# Mutating a minibinder against an aconitase B HEAT-like domain

The target is a protein from the Pseudomonas aeruginosa group that contains an aconitase B HEAT-like domain, and the sequence here may cover just that domain.

Target sequence: MLTSYLTLMHAAEENGRPCPKLDVIQTQELIALLMNPPAFEEPALYELLRDRVESAPSEASQIKRSFLEAVVDEKIFCPLIGKDCASDLLAEMNK

Starting binder, 78 residues: SSKLYLLLRFLAKQPRREARRFIRELAEAVDAGDVRRIMRVFDKHGPLPTYKPMFDSGRYSDEEIVEQFRGLLEEVLQ

Backbone model:
């Protein structure tokens, strides 16, 4: 998922075209990667979570919000996304 | 390639003078083997929030981080 999506994103940006946002399935896969990240891919994963999930209202955005709320509430541990980071991302979503 | 992509995209958004300054400062920090200095360069120029999860993960030694950025710099400078 990560490499194939980033390849599409890179190609779209080189051609000045919008890259589609992550859908429900891709967002679920992103969260799984955030919980067990490949080496040195943390910045790319973080940026995908922050910027590329479908905007609210969408099912993908609800999955992102539920994940971030779970991190803030300490119901899950994410190696990449600490409580403060999750709180900041939730605040960005509410803008 | 994802790592190089992120760095190149950041650099493309900077004025040329600032991009050159960032590259020089990053290269100096890498040559010193100094991860705290690398983090300060990223903080000064703006991309630290994107990279902070990697720095703060506890997954990598200082040497692994330095070698990762050395490799990226070699690719950027080619």
């Amino acid at each position: 998922m990560l490499t194939s999506y980033l390849t599409l994103m890179h190609a779209a940006e080189e051609n000045g075209r919008p890259c589609p946002k992550l859908d429900v399935i891709q967002t679920q896969e992103l969260i799984a990667l955030l919980m067990n990240p490949p080496a040195f891919e943390e910045p790319a994963l973080y940026e995908l979570l922050r910027d590329r999930v479908e905007s609210a209202p969408s099912e993908a955005s609800q999955i992102k919000r539920s994940f971030l709320e779970a991190v803030v509430d300490e119901k899950i541990f994410c190696p990449l996304i600490g409580k403060d980071c999750a709180s900041d991302l939730l605040a960005e979503m509410n803008k | 390639s994802s790592k190089l992509y992120l760095l190149l995209r950041f650099l493309a958004k900077q004025p040329r003078r600032e991009a050159r300054r960032f590259i020089r400062e990053l290269a100096e920090a890498v040559d010193a083997g100094d991860v705290r200095r690398i983090m300060r360069v990223f903080d000064k120029h703006g991309p630290l929030p994107t990279y902070k999860p990697m720095f703060d993960s506890g997954r990598y030694s200082d040497e692994e981080i330095v070698e990762q950025f050395r490799g990226l710099l070699e690719e950027v400078l080619q």

The site centers on a target loop, Pro37 to Phe40, and the helix that follows, where Pro43, Ala44 and Tyr46 sit among Glu41, Glu42 and Glu47. The binder meets it with helices 1, 4 and 5 and a loop.

Every structure and outcome here is a computer prediction, with no lab measurement behind it. Each variant is compared with its parent, the best design so far.

## 1. T50V, Y60L, E64Q

The binder's loop residue Tyr60 lies against the target's Ala39, Phe40 and Glu42, hydrogen bonding to Glu42 and the Phe40 backbone. Binder Thr50 meets target Pro43, and binder Glu64 grazes Phe40.

The variant comes out far behind in the prediction, with no reliable placement on the target. Leucine lacks tyrosine's ring and hydroxyl, a plausible cost, though three mutations share the result.

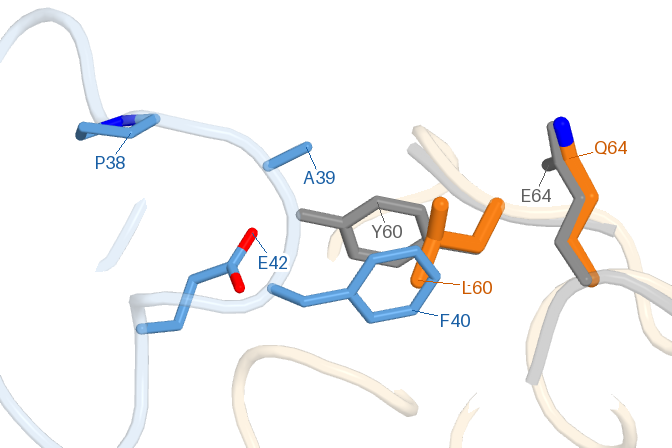
Y60L and E64Q on the parent's pose near target Ala39, Phe40 and Glu42, with old side chains gray, new ones orange and target residues blue. Throughout, dashed lines are the polar contacts of just the one model drawn; the text goes by what most predictions agree on, which may be fewer bonds.

## 2. Y51W, M54Q, Y60E

In binder helix 4, Tyr51 rests on the target's Pro43, and Met54 spans Phe40, Glu42 and Pro43. Binder Tyr60 hydrogen bonds to the same Glu42.

This combination falls far behind, and its docking is uncertain. Glutamine makes a greasy contact polar, and the new glutamate may repel target Glu42.

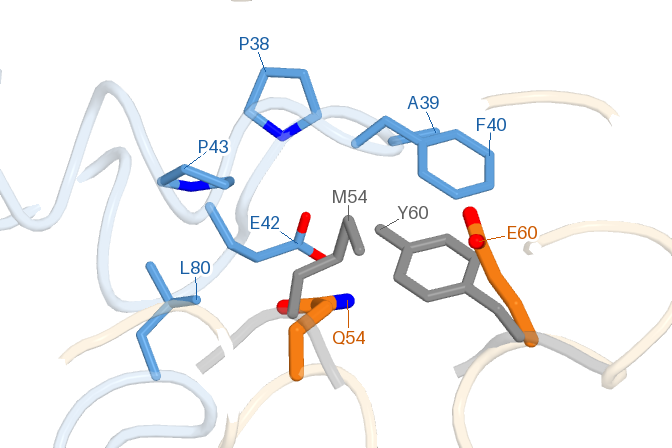
Y60E and M54Q, overlaid on the parent's pose beside target Phe40, Glu42 and Pro43.

## 3. L6Y, Y51H

The binder's Leu6, in helix 1, covers target Pro43 and Ala44, while its Tyr51 also touches Pro43.

The prediction puts the pair behind, without settling on a pose. Tyrosine may fit the leucine's spot poorly, or histidine may offer the proline too little nonpolar surface.

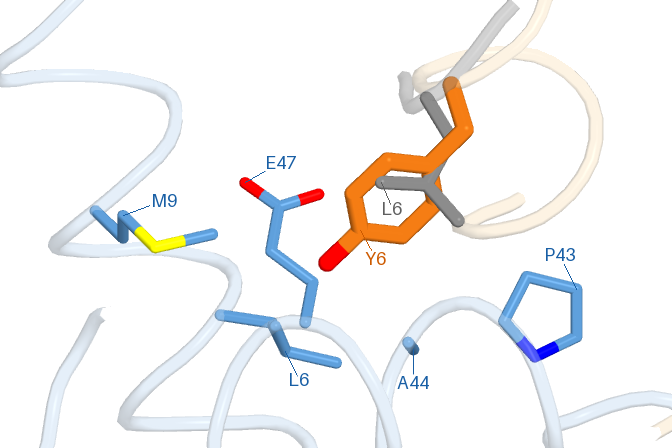
L6Y near target Pro43, Ala44 and Glu47.

## 4. F10L, P47M, P53G, Q68F

Binder Phe10 and Pro47 have no consistent target contacts. Pro53, in helix 4, leans on the target's Tyr46 and Leu80, and Gln68, in helix 5, meets its Phe40.

This variant comes out ahead and becomes the parent. Binder Phe68 now sets a ring against Phe40, Leu10 brushes target Glu47, Gly53 only skims Glu42 and Leu80, and Met47 makes no lasting contact. Binder Thr50 gains target Tyr46 and a hydrogen bond to Glu47, while Ser2 loses its bond to Glu41. The aromatic pairing and Thr50's new contacts may both help, but no mutation is isolated.

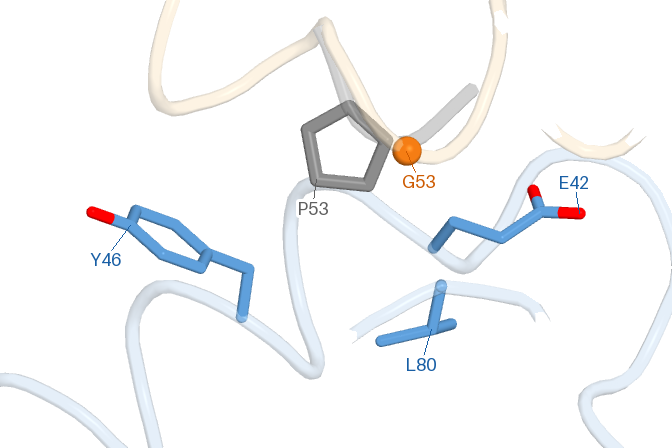
P53G beside target Glu42, Tyr46 and Leu80.

## 5. T50P, M54L, E64K

Binder Thr50 touches target Pro43 and Tyr46 and hydrogen bonds to Glu47. Met54 reaches the target's Phe40, Glu42 and Pro43, and Glu64 lies at the fringe of Phe40.

The parent stays ahead. Binder Pro50, lacking a hydroxyl, gives up Glu47, Leu54 misses Glu42, and Lys64 remains peripheral. Binder Pro49 gains target Tyr46, but Leu6 lets go of Ala44. The lost hydrogen bond is one likely cost.

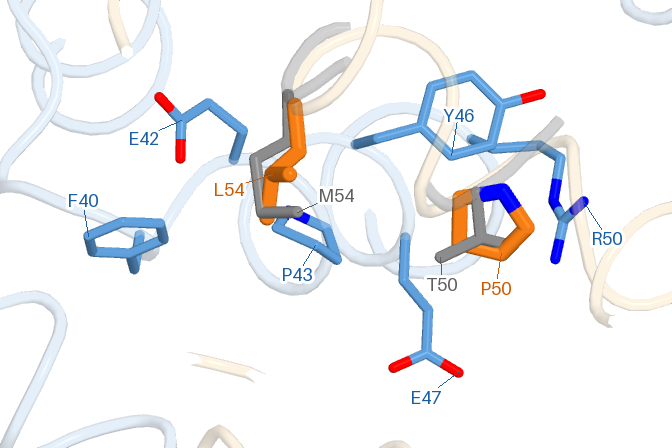
T50P and M54L with target Phe40, Glu42, Pro43, Tyr46 and Glu47.

## 6. K3N, P49L, Y51M, E64F

Binder Lys3, in helix 1, lies along target Phe40, and Tyr51 sits on Pro43. Binder Pro49 and Glu64 lightly touch the target's Tyr46 and Phe40, respectively.

The result is far behind the parent, with no dependable binding mode. Losing a positive charge near this acidic surface could hurt, as could losing the ring over Pro43.

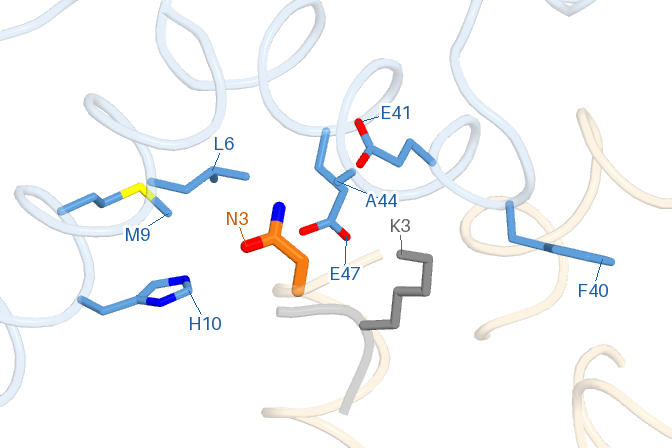
K3N, placed on the parent's pose near target Phe40, Glu41 and Ala44.

## 7. L7I, Q14R, F55L

Binder Leu7 and Gln14 belong to helix 1, and Phe55 to helix 4. None touches the target consistently.

In the prediction, the variant moves ahead, so all three mutations are carried forward. The new residues make no regular contact either, leaving the gain unexplained at the interface. The binder's own packing or its added positive charge might contribute.

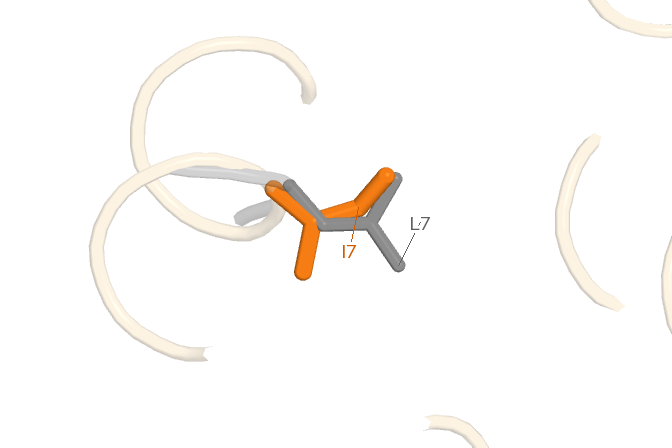
L7I, with no target residue close enough to draw.

## 8. K3V, Y60Q, F68L

Binder Lys3, Tyr60 and Phe68 all border the target's Phe40. Lys3 also forms a salt bridge with target Glu41, and Tyr60 hydrogen bonds to Glu42 and the Phe40 backbone.

These mutations leave the design far behind and its position unresolved. Removing two rings and a charge together probably undermines the cluster around Phe40.

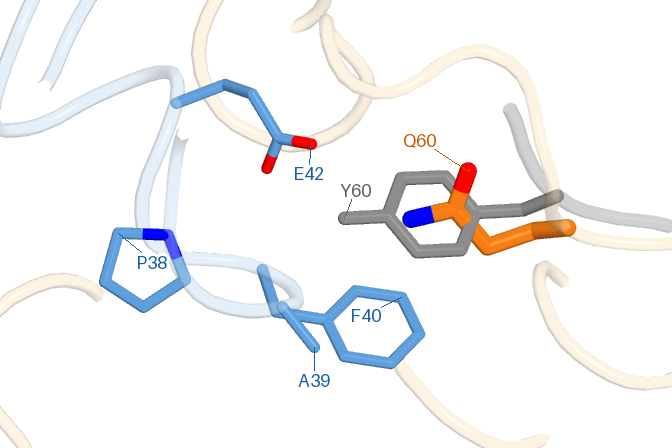
Y60Q, superimposed on the parent's pose beside target Ala39, Phe40 and Glu42.

## 9. K3L, P49A, Y51F

Binder Lys3 touches target Phe40 and pairs with Glu41. In helix 4, Pro49 grazes the target's Tyr46 and Tyr51 covers its Pro43.

The variant trails by a wide margin. Binder Leu3 contacts Phe40 and Pro43 but cannot form the salt bridge, and Leu6 loses target Ala44. Ala49 and Phe51 keep their predecessors' contacts, which makes the missing charge a suspect, though Tyr51's hydroxyl could matter too.

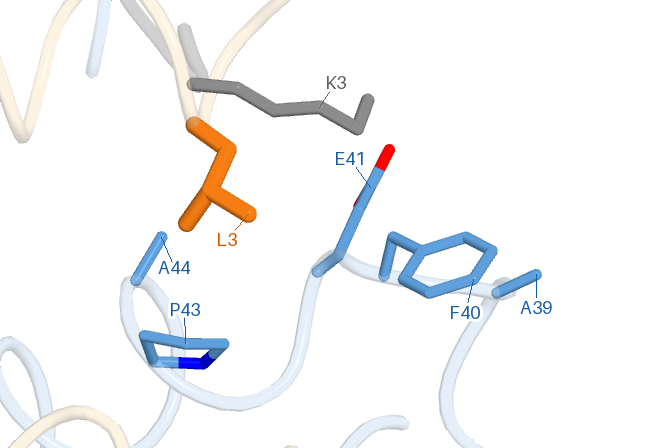
K3L among target Phe40, Glu41 and Pro43.

## 10. R59I, E64L

The binder's loop residue Arg59 lies against target Pro37, hydrogen bonds to its backbone and forms a salt bridge with Glu42. Binder Glu64 only brushes Phe40.

Here the prediction is far behind and offers no trustworthy pose. Isoleucine's side chain can make neither polar interaction, so R59I is the likelier cause.

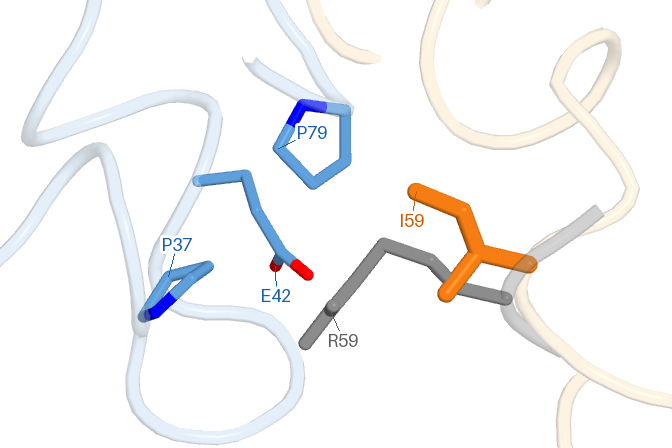
R59I beside target Pro37 and Glu42.

## 11. L6F, R59E

Binder Leu6 rests against the target's Pro43 and Ala44, and Arg59 links its Pro37 and Glu42.

Again the variant lands far behind, with its placement in doubt. Reversing the charge beside Glu42 probably turns attraction into repulsion, and phenylalanine may add crowding.

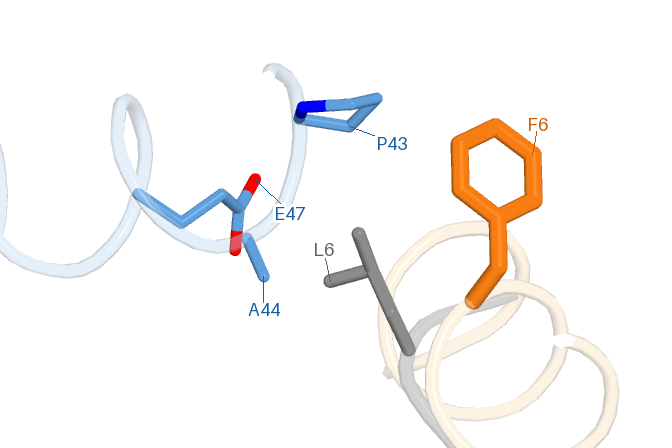
L6F, overlaid on the parent's pose near target Pro43, Ala44 and Glu47.

## 12. K3R, Y51E, R59P, F68V

Binder Lys3 and Arg59 pair with target Glu41 and Glu42, respectively. Binder Tyr51 covers Pro43, and Phe68 meets Phe40.

The parent remains far ahead, and no clear complex emerges. K3R preserves a charge, but the other mutations remove two rings and a salt bridge partner, so this says little about arginine at position 3.

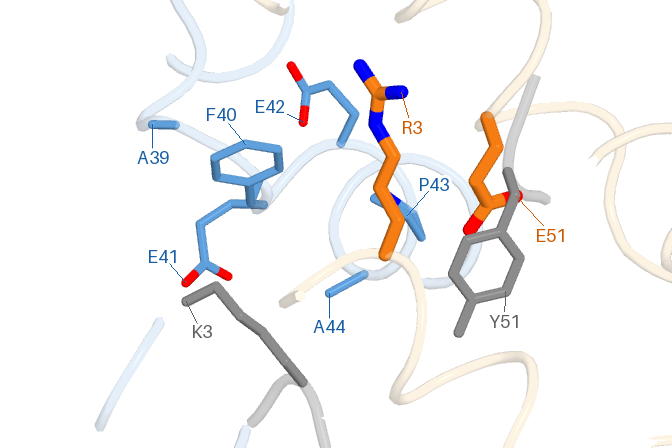
K3R and Y51E on the parent's pose, near target Phe40, Glu41 and Pro43.

## 13. T50V, G53R

Binder Thr50 sits against target Pro43 and Tyr46 and hydrogen bonds to Glu47. Gly53, further along helix 4, skims the target's Glu42 and Leu80.

This pair comes out far behind. Binder Val50 keeps Pro43 and Tyr46 and adds Leu80, but loses Glu47. Arg53 only grazes target Tyr46, Leu80 and Cys85, and helix 1 picks up a few contacts. Valine is about threonine's size, so as in variant 5 the missing hydroxyl may matter, although arginine's bulk could also be responsible.

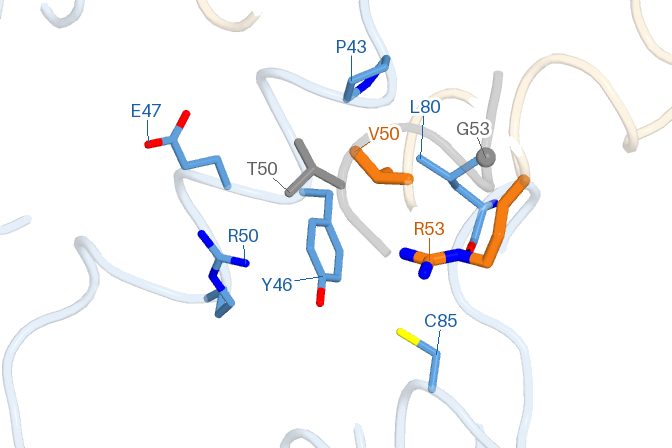
T50V and G53R with target Pro43, Tyr46, Glu47 and Leu80.

## 14. S2Y, M54R, F68L

Binder Ser2 lightly touches target Glu41. Met54 lies across the target's Phe40 and Pro43, and Phe68 adjoins Phe40.

The prediction drops far behind, with no convincing docked arrangement. Arginine brings charge to a nonpolar patch and leucine removes a ring, and either might disturb the packing around Phe40.

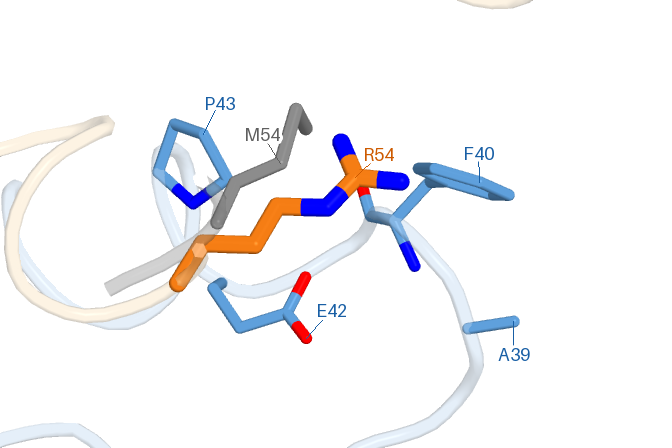
M54R, placed on the parent's pose beside target Phe40, Glu42 and Pro43.

## 15. L6E, R9N, G53Q, Y60D

Binder Leu6 covers target Pro43 and Ala44, and Arg9 forms salt bridges with Glu13 and Glu47. Binder Gly53 is just within reach of Glu42 and Leu80, while Tyr60 holds Ala39, Phe40 and Glu42.

This variant ends up far behind and cannot be placed reliably. Adding two acids and removing an arginine probably suits the glutamate-rich site badly.

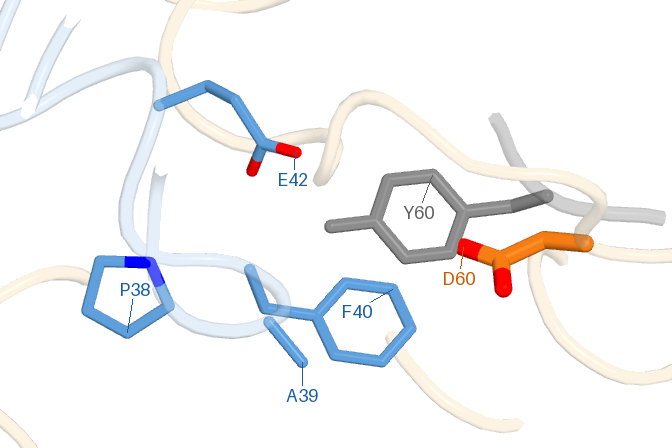
Y60D, superimposed on the parent's pose near target Ala39, Phe40 and Glu42.

## 16. P15I, E64Q

Binder Pro15, in helix 1, has no regular target contact. Glu64, in helix 5, grazes the target's Phe40.

The variant comes out far ahead and takes over as parent. The new side chains add no contacts, but the pose shifts. Binder Leu6 now meets the target's own Leu6, and its backbone hydrogen bonds to target His10. Binder Lys3 moves from Phe40 onto Glu41, and Tyr5 loses target His10 and its bond to Glu13.

Replacing a proline may let helix 1 reshape, and removing an acid may ease repulsion. E64Q also appears in variant 1, so it does not guarantee a gain.

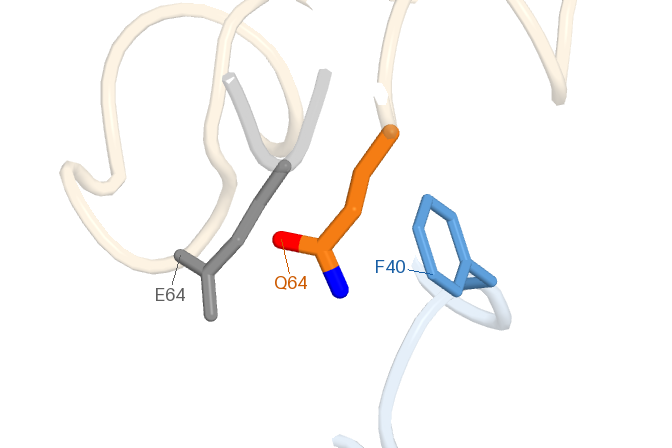
E64Q beside target Phe40.

## 17. L4M, G58P

Binder Leu4, in helix 1, brushes target Phe40. The loop residue Gly58 has no consistent contact.

The prediction places this pair far behind. Neither new residue engages the target steadily, and the pose moves again. Binder Lys3 loses its salt bridge to Glu41 and binder Leu6 leaves target Leu6, despite new contacts from Ser2 and Tyr5. A rigid proline might distort the loop leading into Arg59 and Tyr60.

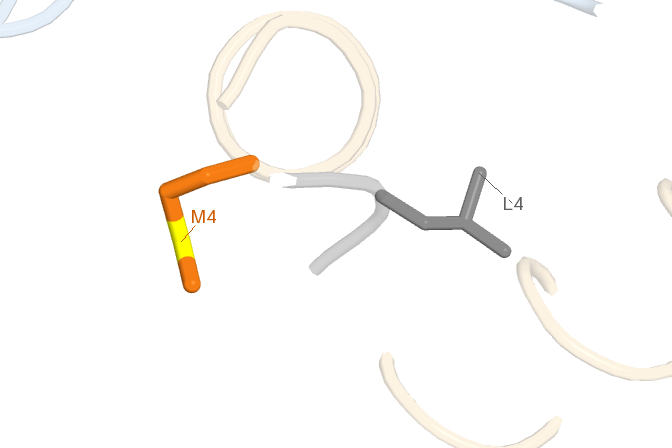
L4M, with the parent laid onto the new pose and no target residue close enough to draw.

## The resulting design

Variant 16 is the best overall, far ahead of the start and with a confidently predicted interface. It carries L7I, F10L, Q14R, P15I, P47M, P53G, F55L, E64Q and Q68F.

Final sequence: SSKLYLILRLLAKRIRREARRFIRELAEAVDAGDVRRIMRVFDKHGMLPTYKGMLDSGRYSDEQIVEFFRGLLEEVLQ

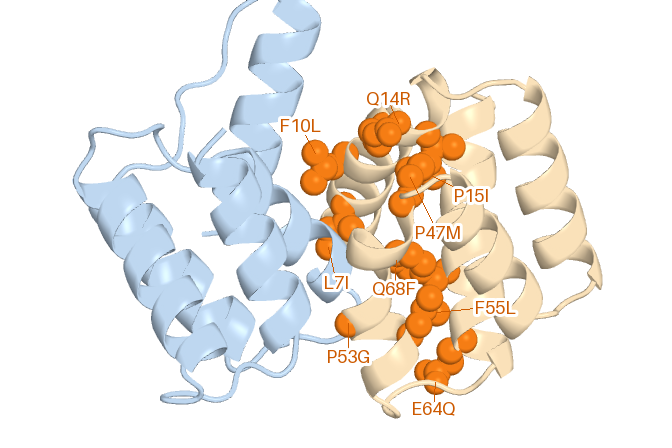
The final complex, with the target pale blue, the binder pale orange and side chains that differ from the start as orange spheres.

## What this target wants

The predictions favor nonpolar cover for the target's Phe40 and Pro43, supplied by binder Tyr51, Met54, Tyr60 and Phe68. In the final pose, helix 1 adds aliphatic side chains: Leu6 meets target Thr3, Leu6 and His10, Ile7 and Leu10 meet Ala44, and Leu11 meets Pro43.

Around that core, they favor partners for the target's glutamates. Binder Lys3 pairs with Glu41, Arg59 with Glu42, Arg9 with Glu14 and Lys13 with Glu13. The hydroxyl-bearing Thr50 and Tyr60 hydrogen bond to Glu47 and Glu42, respectively.

The predictions disfavor adding acids at this interface, trading those polar partners for hydrocarbon, and removing the rings at binder positions 51, 60 and 68. Every variant changes several residues, so these preferences are inferences. The gains all come from variants that leave Lys3, Thr50, Tyr51, Met54, Arg59 and Tyr60 intact and mostly alter positions with little direct contact.